An aspartate lies amid the hydrophobic strand residues of this site on a DUF2577 domain-containing protein, and the target's N-terminal helix supplies much of the remaining surface.

Target sequence: MMLEVLKQIATNTQEAGSPVAVMFGTVTKVSPIEVLVDQRLSLSNDGVSDPSLQTLILTEKVRSLAVNDSVVLLRVQGGQQFVVIDKVV

Starting minibinder, the first running best: GNEEEYIYEKALYQGVKGVPRELAIIFLAHVVYMDSGIDVKFKKEDGKLYIVVTDEDGNVHVIRNKKDLEKFDPELLKDLEEIVDKINQ

Predicted complex (target, then binder):
């Protein structure tokens, strides 16, 4: 259950935090996924077949994205990977 | 597997650490509701993120701050405040 996962994260994580990473973007392409963040930074999974190395990470909870959808992302690991959390409607 | 789960958990930590308290609470509420299959949507107005929850009766609840969440789901608010406080201690 996600609430229990969050409690575990709160207990176990002691590293100095990275800068705040909640970001917004627009889907510009869907096969492969591409997102334009803050109208400046284009993030894409193009050319990367290993899911663990992809710039954009989509969970099973994120339903089909379409071009021009707005999304919320979290930046991970010093800014090289981003998790798409959900659409903004 | 475990690497993808680790990346997601790290992203959730970074989405809370150093984030204004009410934003972190609203963001995490969305994550919990989304994981539980509850109809929840991110919305953004004037650069401010909020969520809209539709309950099982079809009633729409707009949650812009912790007082709105307290009215709708006080036990979740209590849990999320503890999580946010622990991450930011």
């Amino acid at each position: 259950m996600m609430l229990e996962v969050l409690k575990q994260i709160a207990t176990n994580t002691q590293e100095a935090g990275s800068p705040v990473a909640v970001m917004f973007g627009t889907v510009t392409k869907v096969s492969p996924i591409e997102v334009l963040v803050d109208q400046r930074l284009s993030l894409s999974n193009d050319g990367v077949s290993d899911p663990s190395l992809q710039t954009l990470i989509l969970t099973e909870k994120v339903r089909s994205l379409a071009v021009n959808d707005s999304v919320v992302l979290l930046r991970v690991q010093g800014g090289q990977q981003f998790v798409v959390i959900d659409k903004v409607v | 597997g475990n690497e993808e789960e680790y990346i997601y958990e790290k992203a959730l930590y970074q989405g809370v650490k150093g984030v204004p308290r009410e934003l972190a609470i609203i963001f995490l509420a969305h994550v919990v509701y989304m994981d539980s299959g509850i109809d929840v949507k991110f919305k953004k107005e004037d650069g401010k993120l909020y969520i809209v929850v539709t309950d099982e009766d079809g009633n729409v609840h707009v949650i812009r701050n912790k007082k709105d969440l307290e009215k709708f789901d006080p036990e979740l608010l209590k849990d999320l405040e503890e999580i946010v406080d622990k991450i930011n201690q």

Every structure here, like every gain, loss or lack of change in binding, is estimated by computation rather than measured. Replacements are always in the binder.

## Variant 1

Binder Q14 grazes the target around V76, while M34 rests against target K61 and D86. What does Q14→D + M34→W do?

Predicted binding is reduced, and no reliable pose emerges. The new charge or the bulky indole may fit poorly.

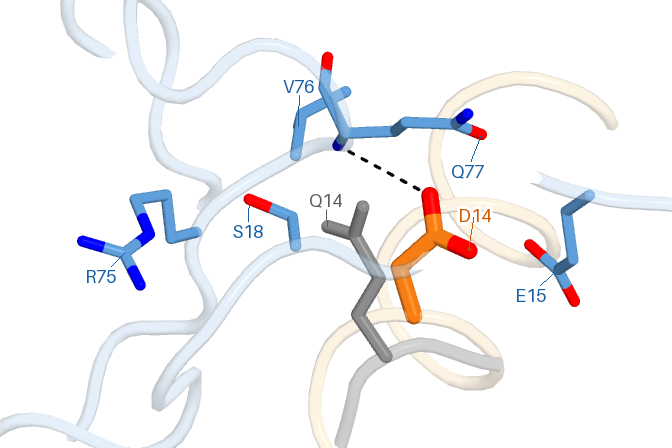
Q14→D near target R75, V76 and Q77, with the old side chain gray, the new one orange and target residues blue. In every panel, a dashed line is a polar contact in that particular model; some don't hold up in repeat predictions, and the text doesn't count them.

## Variant 2

Binder Y13 lies on target I9 and T13, D35 hydrogen-bonds to the target's M2 backbone, and F42 meets target V72, D86 and V88. How does Y13→N + D35→T + F42→W fare?

It is predicted to diminish binding greatly. The new contacts are uncertain, but lost aromatic packing, a disturbed hydrogen bond and crowding at 42 are all plausible.

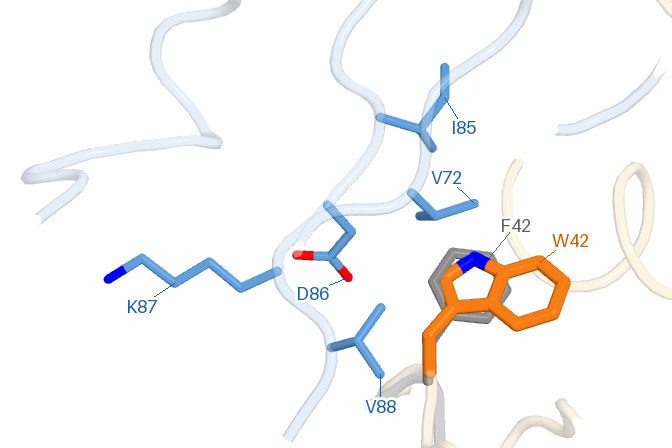
F42→W beside target V72, D86 and V88.

## Variant 3

What follows from L12→E + F27→W, given that binder L12 touches target L6 and binder F27 covers target L74 and I85?

Predicted binding is sharply reduced, with no dependable placement. Burying a carboxylate against leucine would be costly, and tryptophan may be too large.

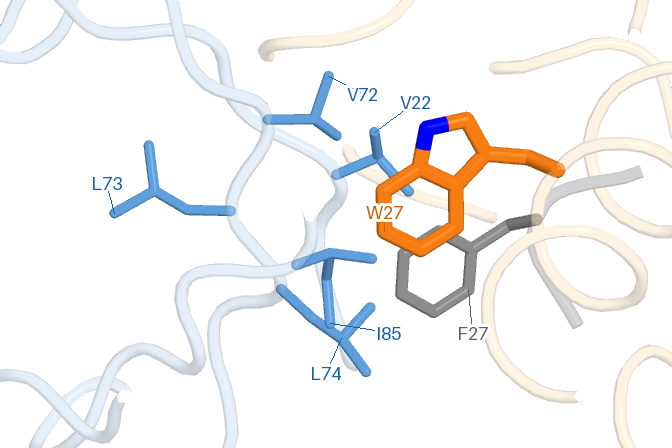
F27→W beside target L74 and I85.

## Variant 4

Binder V31 contacts target M2, while on the first strand F42 sits by target V88 and K44 by target F24. What happens with V31→F + F42→W + K44→W?

The trio is predicted to diminish binding severely. The complex is unresolved; three larger side chains may overfill the interface.

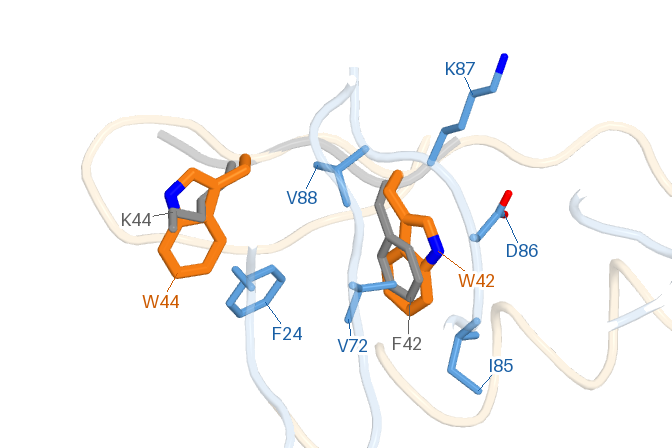
F42→W and K44→W with target F24, V72 and V88.

## Variant 5

Binder Y13, D35 and K86 touch the target's N-terminal region at I9, M2 and A10, respectively. What is the effect of Y13→G + D35→N + K86→L?

Predicted binding is much reduced, leaving no trustworthy pose. Glycine removes a ring and may loosen the first helix, while asparagine lacks the charge that suits the start of the target's helix.

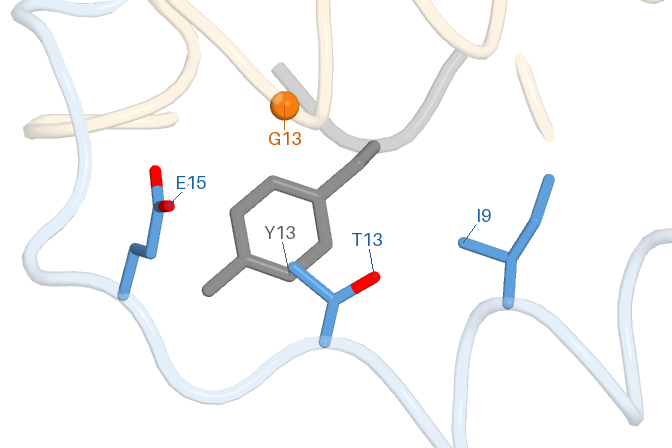
Y13→G, overlaid on the earlier pose, near target I9 and T13.

## Variant 6

In the binder's first helix, A11 nestles against target L74 and V83, Y13 meets target I9 and T13, and G15 skims target V22 and L74. How does A11→F + Y13→N + G15→Y compare?

It is predicted to diminish binding. No clear arrangement results, but rings at 11 and 15 may prevent the helix's close approach.

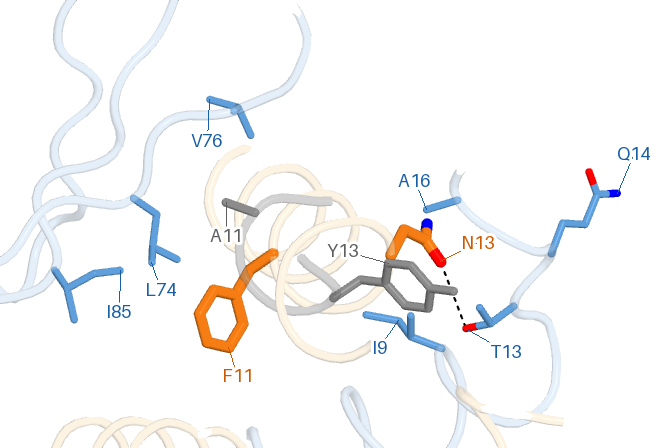
Y13→N and A11→F with target I9, T13 and L74.

## Variant 7

Binder V31 touches target M2, and binder D79 lies against target L3 and K7. What does V31→A + D79→K bring?

Predicted binding is greatly reduced. With the geometry unsettled, likely causes are a gap beside target M2 and repulsion from target K7.

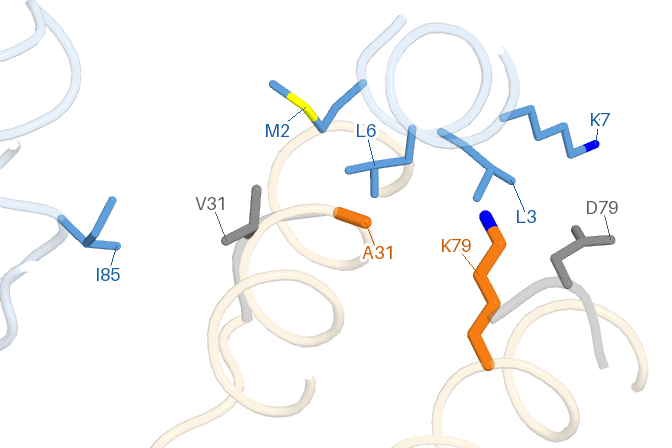
D79→K and V31→A, overlaid on the earlier pose, near target M2, L3 and K7.

## Variant 8

Binder L12 contacts target L6, V40 brushes target D86, and L49 leans on target F24. Where does L12→V + V40→F + L49→A lead?

It is predicted to diminish binding strongly and yields no credible complex. Shortening both leucines probably sacrifices hydrophobic contact, and phenylalanine may intrude.

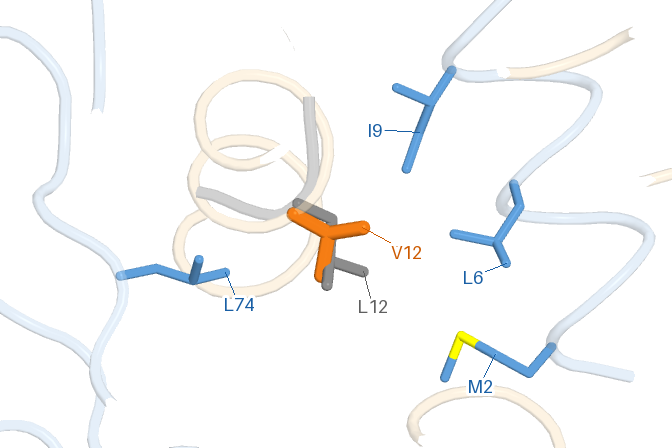
L12→V near target M2, L6 and I9.

## Variant 9

Binder F27 faces target L74 and I85, F42 faces target V72, D86 and V88, and I83 faces target L6 and K7. What about F27→Y + F42→Y + I83→R?

Predicted binding is heavily reduced, and the pose is indeterminate. Each replacement brings polar atoms toward nonpolar surface, where they may lack partners.

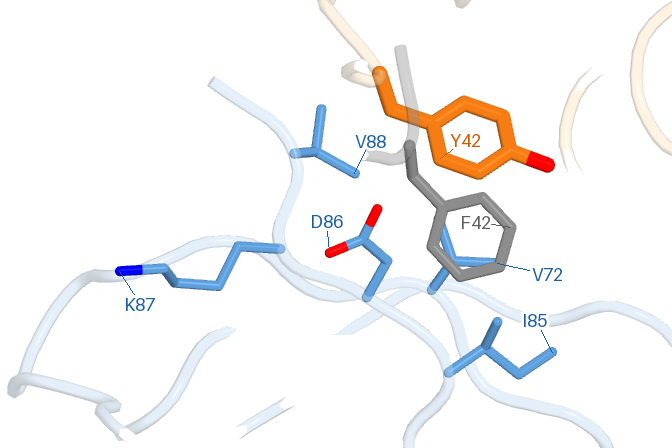
F42→Y beside target V72, I85 and V88.

## Variant 10

Binder I7 touches target V76, binder F42 adjoins target V72, D86 and V88, and binder L76 meets target L3. How does I7→Y + F42→I + L76→V perform?

It is predicted to boost binding greatly and becomes the running best. Y7 reaches target P51, S52 and I57, hydrogen-bonding to the target's Q81 and S52 backbone. I42 gives up target V72 but keeps the backbone hydrogen bond with target V89, and binder V76 has no stable contact. Binder Y8 gains target I57, L58 and a hydrogen bond to the V84 backbone, while binder E9, K10 and A11 each lose a contact.

The first helix apparently resettles, and β-branched isoleucine may suit the strand, though no replacement is tested alone.

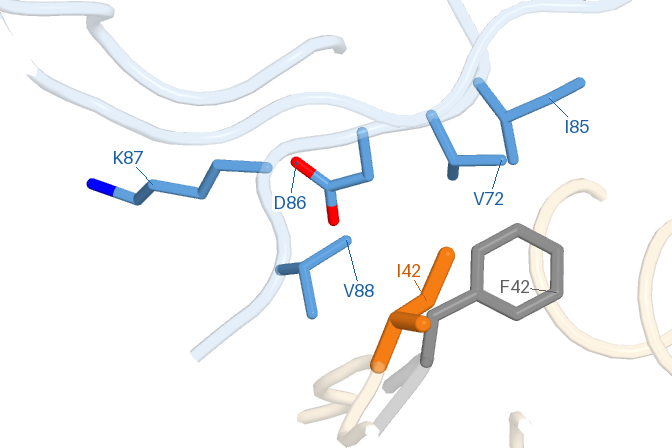
F42→I beside target V72, D86 and V88.

## Variant 11

Binder V19, in a loop, covers target V22 and L74, and M34 now lies along target K61 and V62. What does V19→R + M34→D do?

Predicted binding is steeply reduced, without a convincing pose. Both charges probably disrupt nonpolar packing, and the aspartate may also repel target D86.

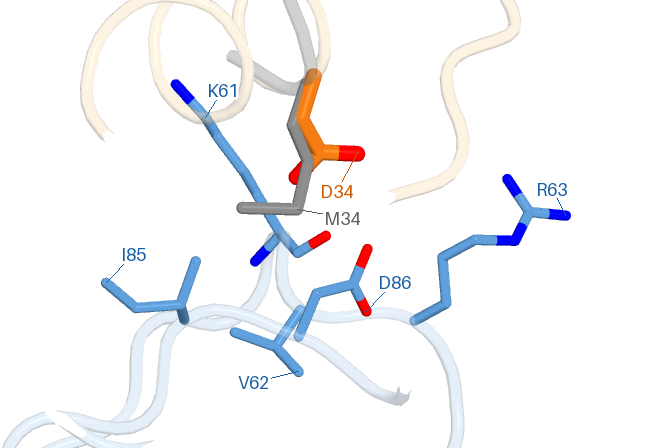
M34→D, overlaid on the earlier pose, near target K61, V62 and D86.

## Variant 12

Binder K17 and I87 have no lasting target contact, whereas I42 touches target D86 and V88. How does K17→Y + I42→Y + I87→V fare?

It is predicted to diminish binding greatly, and its contacts cannot be assigned. Every variant with tyrosine or tryptophan at 42 fares similarly, suggesting limited room, although each carries other replacements.

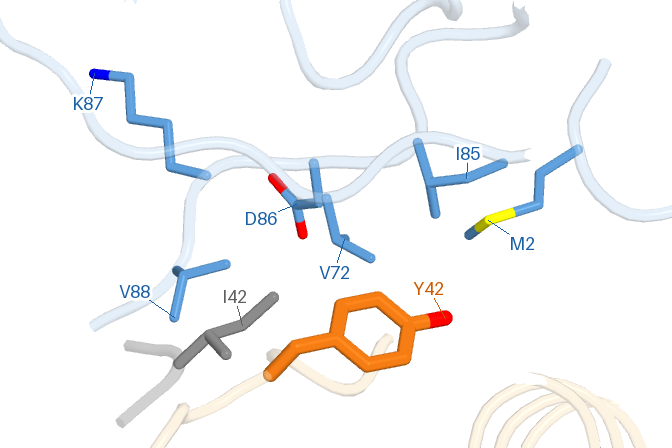
I42→Y beside target I85, D86 and V88.

## Variant 13

Binder Y7 contacts target P51, S52, I57 and Q81, while V16 only just reaches target L74. What comes of Y7→I + V16→L?

Predicted binding is improved, making this the running best. I7 retains target P51 and S52 without the hydrogen bonds, L16 settles against target L74, and I42 loses target D86. Leucine's longer reach may explain the gain, and tyrosine at 7 appears dispensable.

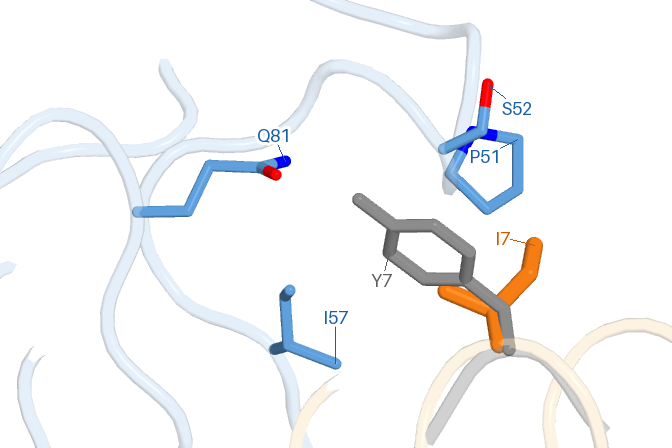
Y7→I with target P51, S52, I57 and Q81.

## Variant 14

Binder Q14 brushes target V76, V19 covers target V22 and L74, and K43 lies on target V89. What happens with Q14→S + V19→E + K43→V?

The set is predicted to diminish binding sharply. No firm pose emerges, but as with arginine, a charge at 19 probably suits this hydrophobic patch poorly.

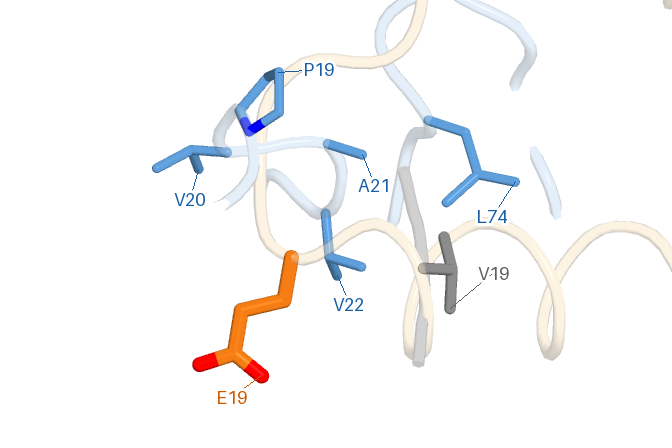
V19→E, overlaid on the earlier pose, near target V22 and L74.

## Variant 15

Neither E9 nor V76 of the binder now touches the target consistently. What is the effect of E9→A + V76→L?

Predicted binding is essentially unchanged, so the running best stays. A9 meets target V5 and L6, and L76 regains target L3, while binder E4 loses target P51. These shifts may offset one another.

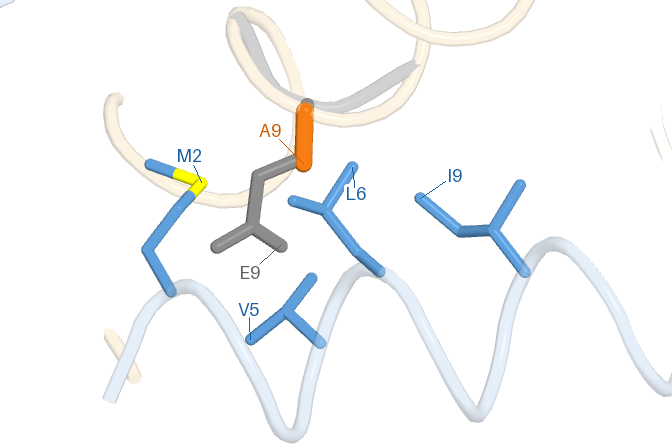
E9→A near target V5 and L6, with the old binder overlaid on the new pose.

## Variant 16

Binder L16 and V19 share target L74, V19 also touches target V22, and D35 now grazes target K61. How does L16→E + V19→M + D35→P compare?

Predicted binding is severely reduced, and the placement is unreliable. Glutamate may be a poor neighbor for target L74, and proline could distort the second helix.

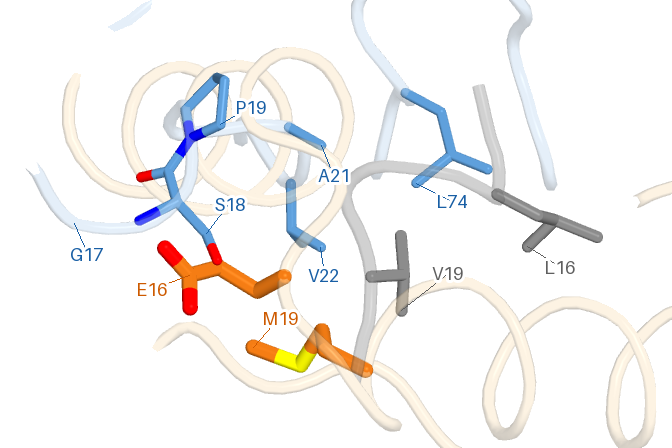
V19→M and L16→E, overlaid on the earlier pose, near target V22 and L74.

## Variant 17

Binder G1 and E9 lack steady partners, while E4 touches target P51 and forms a salt bridge with target R63. What does G1→S + E4→I + E9→A do?

It is predicted to boost binding and becomes the running best. S1 skims target E60, I4 skims target L58 and E60, and A9 meets target V5 and L6. Binder E5 gains target M1, V5 and a hydrogen bond to the M2 backbone. Closer engagement of the target's N-terminus may outweigh the lost salt bridge, but E9→A also belongs to a neutral variant and cannot take sole credit.

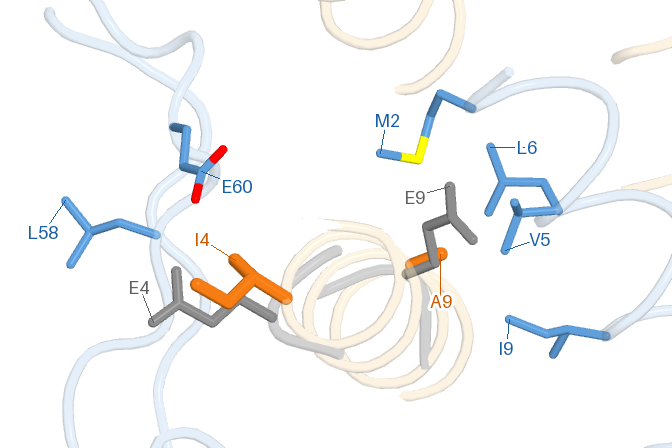
E4→I and E9→A near target V5, L6, L58 and E60, with the old binder overlaid on the new pose.

## What the target wants

Variant 17 is the best overall, with predicted binding greatly improved over the start. It carries G1→S + E4→I + E9→A + V16→L + F42→I + L76→V.

Final sequence: SNEIEYIYAKALYQGLKGVPRELAIIFLAHVVYMDSGIDVKIKKEDGKLYIVVTDEDGNVHVIRNKKDLEKFDPEVLKDLEEIVDKINQ

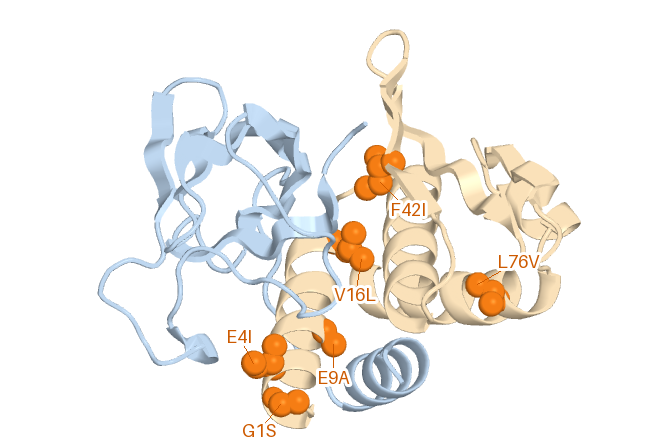
The final complex, target pale blue and binder pale orange, with side chains that differ from the start as orange spheres.

The predictions favor nonpolar cover for two target surfaces. Binder L16, V19 and F27 cover the strand patch around target V22 and L74, while binder A9, L12, Y13, V31 and I83 line the target's N-terminal helix. Binder I42 offers a compact, branched side chain and pairs its backbone with target V89. The favored design also keeps polar links from binder E5 and D35 to the target's M2 backbone, Y8 to the target's V84 backbone, H30 to target D86, and D79 to target K7.

Because replacements come in groups, lessons about single positions remain inferences. The predictions disfavor charges at binder positions 12, 16, 19, 34 and 83, lysine at 79, rings at 11 and 15, loss of the ring at 13, and tyrosine or tryptophan at 27 and 42.